Side-chain swaps in a minibinder against LacB

A phenylalanine on a target helix stood at the centre of the site, surrounded by binder side chains and adjoining a loop with accessible backbone groups. The target was the LacB subunit of galactose-6-phosphate isomerase, and its partner was a 90-residue minibinder.

Target sequence: MKIAIASDLSGFPLKEALVAHLKSKGYDVLDFGIEDANHPQPYYIQAPKVAKAILEKKAEKGILVCGTGQGMAIVANKHKGIYACVVDDIFSAERAKIINNANIITLGGWITAPFVGAQIVDAYLAMEFTQKMEERKEFLTNSFNQVKVLEEENFA

Starting binder: MKFKKVEFDSLEATFEFLKSVTPRDVKHQMTPAVYEKMLKKLKKYYKEYGDKVAEKLREIFAGNPDRGDRNIRLLFEFTVEALEKAGAEQ

A model of the two together, with the target as the first chain:
Amino acid sequence: MKIAIASDLSGFPLKEALVAHLKSKGYDVLDFGIEDANHPQPYYIQAPKVAKAILEKKAEKGILVCGTGQGMAIVANKHKGIYACVVDDIFSAERAKIINNANIITLGGWITAPFVGAQIVDAYLAMEFTQKMEERKEFLTNSFNQVKVLEEENFA
Amino acid sequence: MKFKKVEFDSLEATFEFLKSVTPRDVKHQMTPAVYEKMLKKLKKYYKEYGDKVAEKLREIFAGNPDRGDRNIRLLFEFTVEALEKAGAEQ
């Protein structure tokens, strides 16, 4: 599984910890930076790199880290075909995939300690759409399709 | 550095370590690797002492002046949950 990851300056320490963690678990990681704290790039430059990697099928899932994660999610969701969720705990990380079929999660480097972030990312990556809710699979699928209908209407 | 050299070589040392951690320690020094090292040792102690380990961790958390900090709360919450899960799989 190929995972795209990026951060701005605020998310850089957490992003580096997550890159090391994901590599230690055997994931193929595409790291779009930032590369070091002396060459900062803002969240609105960084989020598109991961979004485009997913849309171009260079990665299957994405992780974006800034101060709160919120700016990363906002910018990622400006891309048709991207469904990004801010996640702060195991429950929200799992449900980002299970319920909403998120292809990107975002985290806040000001909020989430590195070991917490590792737990969150592992939880997200372990889930499949509708998993643990198979009795509601049709409902969830229809709901996601309505999100795509709205997307087609708004991104013409 | 407090976290790089800690070996968690006894249950008592591990509890004293956990009593002393601050939000800054957790944020800057509790890497996934350090956390997994601690957890691995605590799982061994849990096999030996059972629920008393989890009970003590809850007591340490309740007495922590930083218990309102999200990362401190999650440190103890994740650890207790992992120990109880490992005990149930035994």
């Amino acid at each position: 599984m190929k995972i795209a990851i990026a951060s701005d300056l605020s998310g850089f320490p957490l992003k580096e910890a997550l890159v090391a963690h994901l590599k230690s678990k055997g994931y193929d990681v595409l790291d779009f930076g930032i590369e070091d704290a002396n060459h900062p790039q803002p969240y609105y430059i960084q989020a598109p790199k991961v979004a485009k990697a997913i849309l171009e099928k260079k990665a299957e899932k994405g992780i974006l880290v800034c101060g709160t994660g919120q700016g990363m999610a906002i910018v990622a969701n400006k891309h048709k075909g991207i469904y990004a969720c801010v996640v702060d705990d195991i429950f929200s990380a799992e449900r980002a995939k299970i319920i909403n079929n998120a292809n990107i999660i975002t985290l806040g480097g000001w909020i989430t300690a590195p070991f917490v972030g590792a737990q969150i990312v592992d939880a997200y990556l372990a889930m499949e759409f509708t998993q643990k809710m198979e009795e509601r699979k049709e409902f969830l699928t229809n709901s996601f399709n309505q999100v795509k209908v709205l997307e087609e209407e708004n991104f013409a | 550095m407090k976290f790089k050299k800690v070996e968690f070589d006894s249950l008592e040392a591990t509890f004293e370590f956990l009593k002393s951690v601050t939000p800054r320690d957790v944020k800057h020094q509790m890497t996934p690797a350090v956390y997994e090292k601690m957890l691995k040792k605590l799982k061994k102690y849990y096999k030996e002492y059972g629920d008393k380990v989890a009970e003590k961790l809850r007591e340490i958390f309740a007495g922590n002046p930083d218990r309102g900090d999200r990362n401190i709360r999650l440190l103890f919450e994740f650890t207790v949950e992992a120990l109880e899960k490992a005990g149930a799989e035994q």

The binder's Val26, Met30, Pro32, Tyr35, Leu75 and Phe78 gathered around this residue, the target's Phe115. All structures and binding effects were computed, and would need experiments to confirm them. Each design was made from the incumbent, the best so far, and compared with it. Throughout, swapped residues are the binder's and their contact partners are the target's.

(1) Leu74Phe/Phe78Asn changed a leucine that touched Val116 and a phenylalanine that lay against Ile90, Phe115, Val116 and Gln119. Predicted affinity was essentially unchanged, and the incumbent stayed. Phe74 took over the old ring's partners and Asn78 hydrogen-bonded to Gln119, while the binder's Met30 lost its backbone bond to Phe115. Either position could apparently supply a ring to this patch.

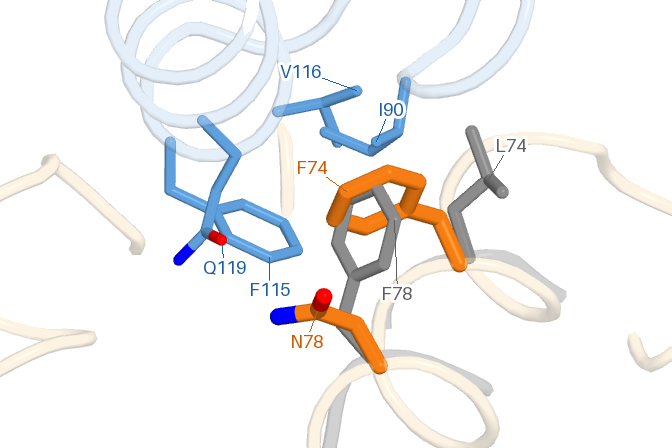
Leu74Phe/Phe78Asn, with old side chains in gray, new ones in orange, and target Ile90, Phe115, Val116 and Gln119 in blue. In every panel, a dashed line is a polar contact in that particular model; a bond that most other predictions lack is treated as absent in the text.

(2) Pro32His/Arg70Phe replaced a proline nestled against His21, Pro114, Phe115 and Ala118, and an arginine that touched Ile111 and hydrogen-bonded to the Asp88 backbone. The pair was predicted to destabilize the complex greatly. No reliable binding mode emerged, perhaps because histidine fitted the proline's niche poorly or phenylalanine could donate no side-chain hydrogen bond.

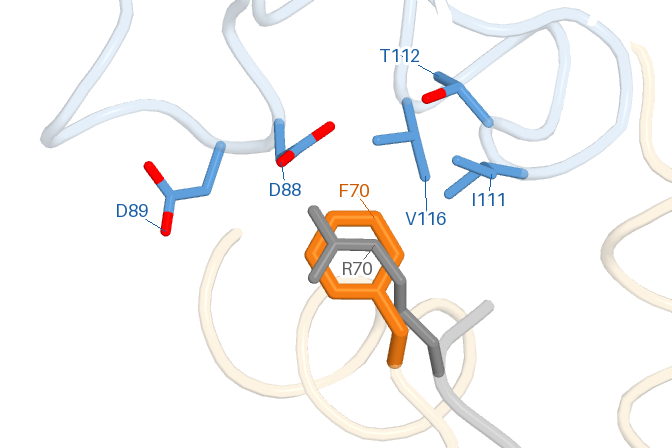
Arg70Phe beside target Asp88, Asp89 and Ile111.

(3) Arg70Glu/Leu75Lys reversed the charge facing Asp88 and exchanged a leucine resting on Phe115. The modelled interaction became much weaker, and the binder could not be placed with confidence. Glutamate may have been repelled by the acidic loop, and lysine would be costly to bury against a ring.

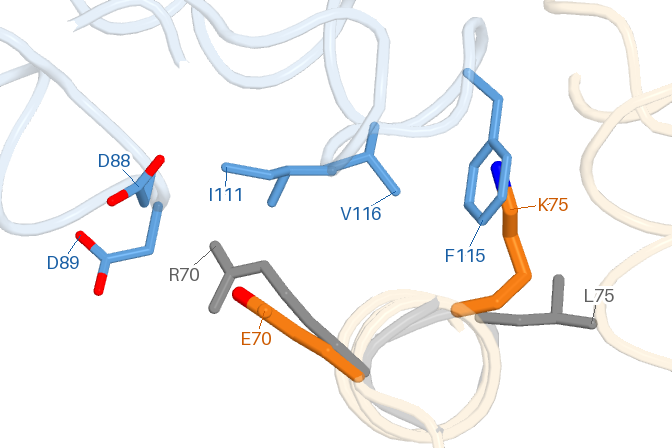
Arg70Glu/Leu75Lys laid onto the earlier design's pose, near target Asp88, Ile111 and Phe115.

(4) Thr22Asn/Arg70Glu/Leu75Phe altered the same partners of Asp88 and Phe115, plus a loop threonine without lasting target contact. This was a far poorer predicted binder, of uncertain orientation. Keeping position 75 hydrophobic did not rescue a design carrying Glu70, although the larger ring may have caused crowding of its own.

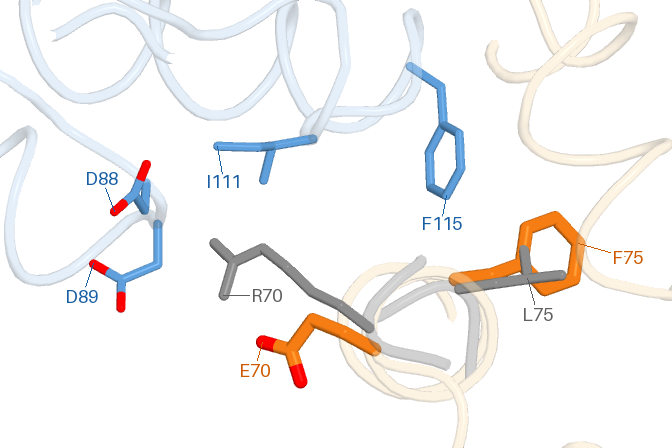
Arg70Glu/Leu75Phe with target Asp88, Asp89, Ile111 and Phe115.

(5) Tyr35Thr/Glu36Asp/Arg70Ala shortened a tyrosine lying on Phe115, a glutamate grazing Gln119 and the arginine bonded to Asp88. Predicted affinity was much lower, and no dependable arrangement was found. Lost packing and lost hydrogen bonding could both have contributed.

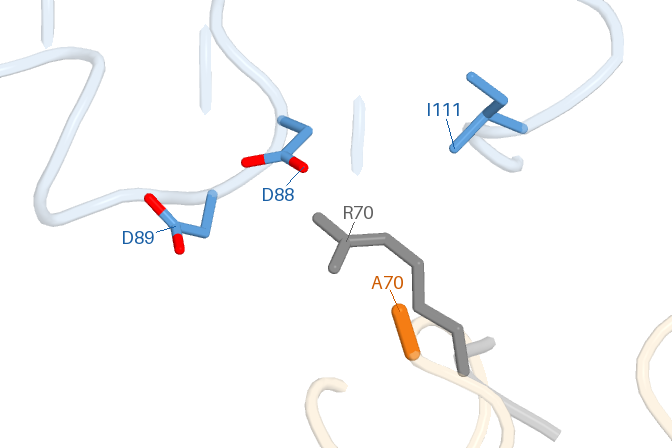
Arg70Ala near target Asp88, Asp89 and Ile111.

(6) Val21Leu/Thr22Arg/Arg24Asp changed the binder's second helix and the loop before it, at positions with no persistent target contact. The swaps were predicted to improve binding, and this design became the incumbent. The new residues made no lasting contact either, so the interface did not explain the gain.

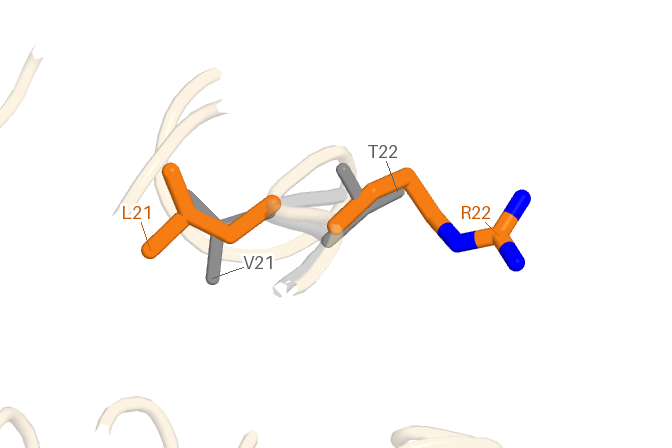
Val21Leu/Thr22Arg, with no target residue near enough to draw.

(7) Arg70Leu/Asn71Tyr replaced neighbours on the fifth helix: the arginine bonded to the backbone of Asp88, and an asparagine bonded to that of Ile111 and Ala113. The pair was predicted to impair binding severely, leaving no trustworthy pose. Leucine cannot form such bonds, and tyrosine was probably too long to reproduce the asparagine's geometry.

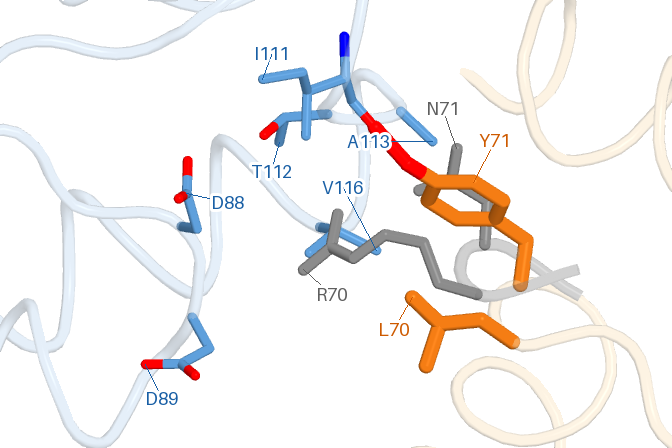
Arg70Leu/Asn71Tyr beside target Asp88, Ile111 and Ala113.

(8) Lys27Leu/Tyr49Glu exchanged a second-helix lysine, which leaned on Trp110 and bonded to its backbone, and a third-helix tyrosine without a steady partner. The modelled interaction grew stronger, and both swaps were carried forward. Leu27 gave up the hydrogen bond but lay along Trp110, Ile111 and Thr112, while Glu49 remained unengaged. Broader nonpolar packing was a plausible cause, though neither swap was tested alone.

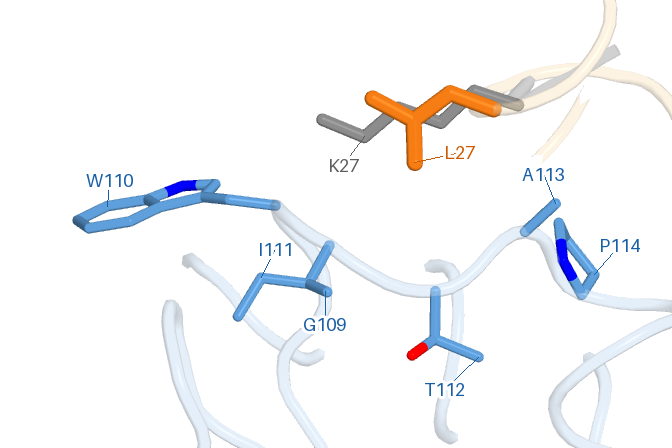
Lys27Leu with target Trp110, Ile111 and Thr112.

(9) Lys19Glu/Val34Glu/Tyr35Leu combined two positions lacking regular contacts with the tyrosine on Phe115. Predicted affinity fell sharply. Leu35 still reached Phe115, but the binder's Val26 lost that ring and its Phe78 lost both Phe115 and Val116, despite new contacts elsewhere. The tyrosine's bulk may have kept the surrounding cluster in register.

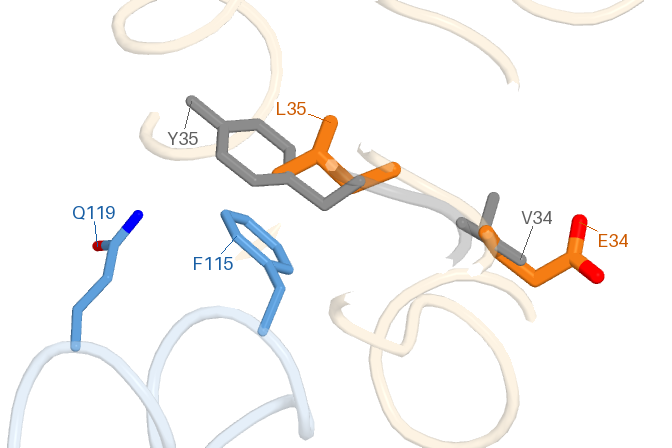
Val34Glu/Tyr35Leu near target Phe115 and Gln119.

(10) Asp66Asn/Asp69Asn neutralized two aspartates in the loop before the fifth helix, neither in sustained contact with the target. The pair was predicted to stabilize the complex and joined the incumbent. Neither asparagine gained a partner, and the binder's Val26 slipped off Phe115, so contacts offered no explanation. Reduced repulsion from the target's Asp88 and Asp89 was one possibility.

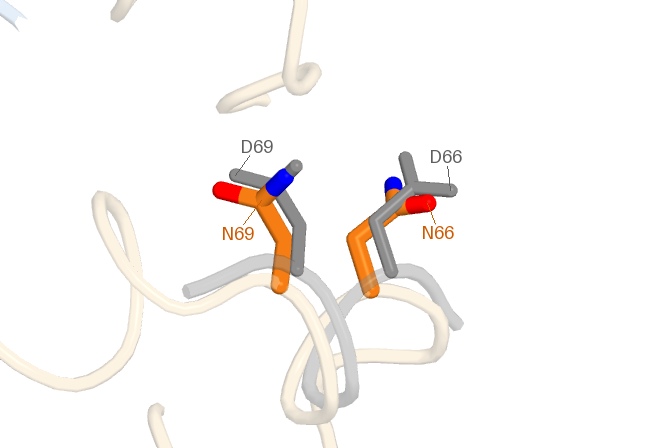
Asp66Asn/Asp69Asn, with no target residue close enough to show.

(11) Thr31Leu/Asn71Leu replaced a loop threonine that brushed Pro114 and Phe115, and the asparagine bonded to Ile111 and Ala113. The result was a much poorer predicted binder that could not be reliably positioned. Leucine resembles asparagine in size but lacks its amide, which suggested a need for the hydrogen bonds, although Leu31 may also have interfered.

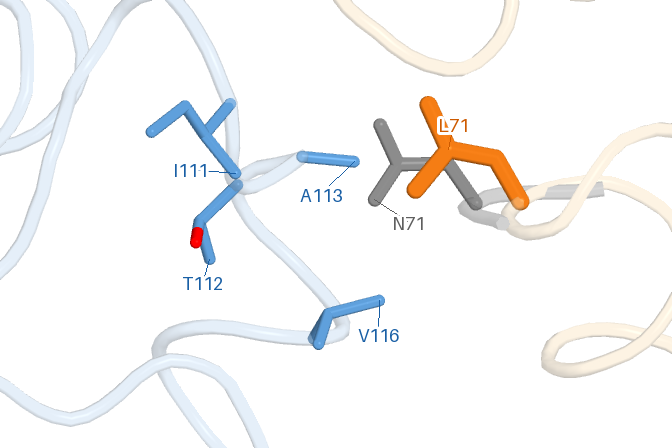
Asn71Leu beside target Ile111, Thr112, Ala113 and Val116.

(12) Met30Ile/Asn71Tyr changed that asparagine together with a loop methionine, which held Phe115 through packing and a backbone-to-backbone hydrogen bond. The modelled interaction weakened greatly, with no credible docking. Loss of the amide was again a likely cause, though branched isoleucine could have strained the binder's loop.

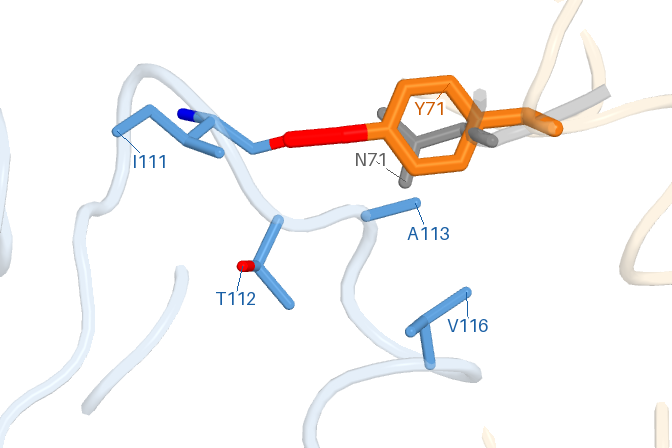
Asn71Tyr with target Ile111, Thr112, Ala113 and Val116.

(13) Met30Trp/Tyr35Thr enlarged one partner of Phe115 and shrank another. These swaps were predicted to impair binding heavily. Trp30 preserved the methionine's contacts, but Thr35 only skimmed Phe115, and the binder's Phe78 came away from Ile90, Phe115 and Val116. As in design 9, removing the tyrosine accompanied disrupted packing on another helix, hinting that it supported the wider interface.

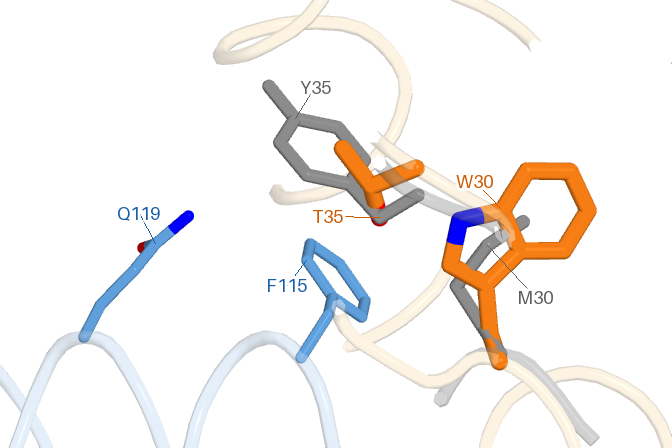
Met30Trp/Tyr35Thr near target Phe115 and Gln119.

(14) Met30Leu/Arg70Lys/Leu75Val conservatively altered two partners of Phe115 and the arginine, by then bonded to the backbones of both Asp88 and Ile111. Predicted affinity was far lower. Leu30 retained the methionine's contacts, and Lys70 bonded to the Asp88 backbone and Thr112, but no longer to Ile111. Val75 lost touch with the target, and the binder's Pro32 left Ala118. Valine was probably too short, and lysine may have bridged the loop less well than arginine's forked guanidinium group.

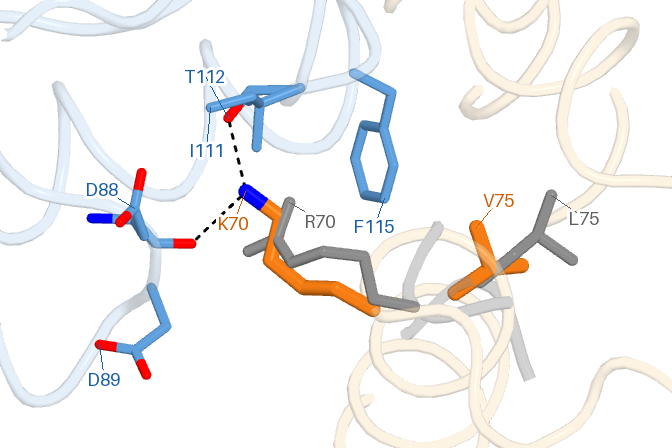
Arg70Lys/Leu75Val with target Asp88, Ile111, Thr112 and Phe115.

(15) Arg70Met/Leu74Tyr/Phe78Gln replaced the bridging arginine, the leucine on Val116 and the ring spanning Ile90, Phe115, Val116 and Gln119. This design was a poorer predicted binder and was set aside. Tyr74 covered the ring's patch and hydrogen-bonded to Gln119, whereas Met70 and Gln78 made only glancing contact. Since a similar relocation had been neutral in design 1, the missing arginine bonds were the likelier cost. The penalty was smaller than in other designs lacking Arg70, so their companion swaps may have mattered too.

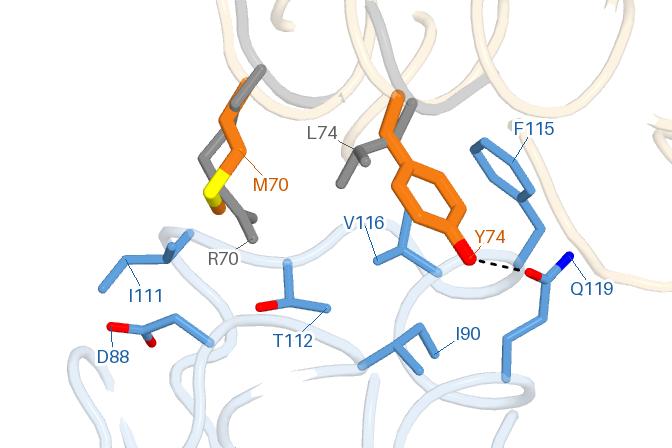
Arg70Met/Leu74Tyr beside target Asp88, Ile90, Ile111, Phe115 and Gln119.

Design 10 was the best overall and a far better predicted binder than the start. It carried Val21Leu/Thr22Arg/Arg24Asp/Lys27Leu/Tyr49Glu/Asp66Asn/Asp69Asn, and its interface was modelled with confidence.

Final binder: MKFKKVEFDSLEATFEFLKSLRPDDVLHQMTPAVYEKMLKKLKKYYKEEGDKVAEKLREIFAGNPNRGNRNIRLLFEFTVEALEKAGAEQ

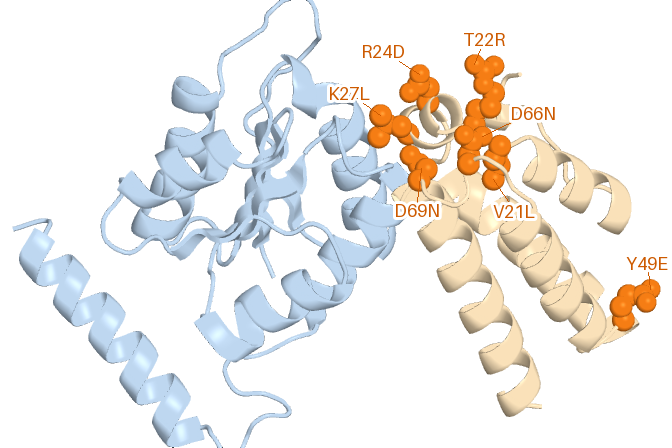
The final complex, with the target pale blue, the binder pale orange and side chains differing from the start as orange spheres.

The predictions favored a hydrophobic enclosure for the target's Phe115, built from the binder's Met30, Pro32, Tyr35, Leu75 and Phe78, with Leu74 on the adjacent Val116. A ring at binder position 74 could stand in for that at 78. Along the target's loops, they favored Arg70 and Asn71 as hydrogen-bond partners for the backbone, and Leu27 against Trp110. Gains came with that core intact and its surroundings changed, including neutral amides at binder positions 66 and 69. Because swaps always came in groups, individual preferences remain inferences. Within that limit, the predictions argued against shrinking Tyr35, replacing Arg70 or Asn71, and putting a charged, shorter or bulkier side chain in place of Leu75.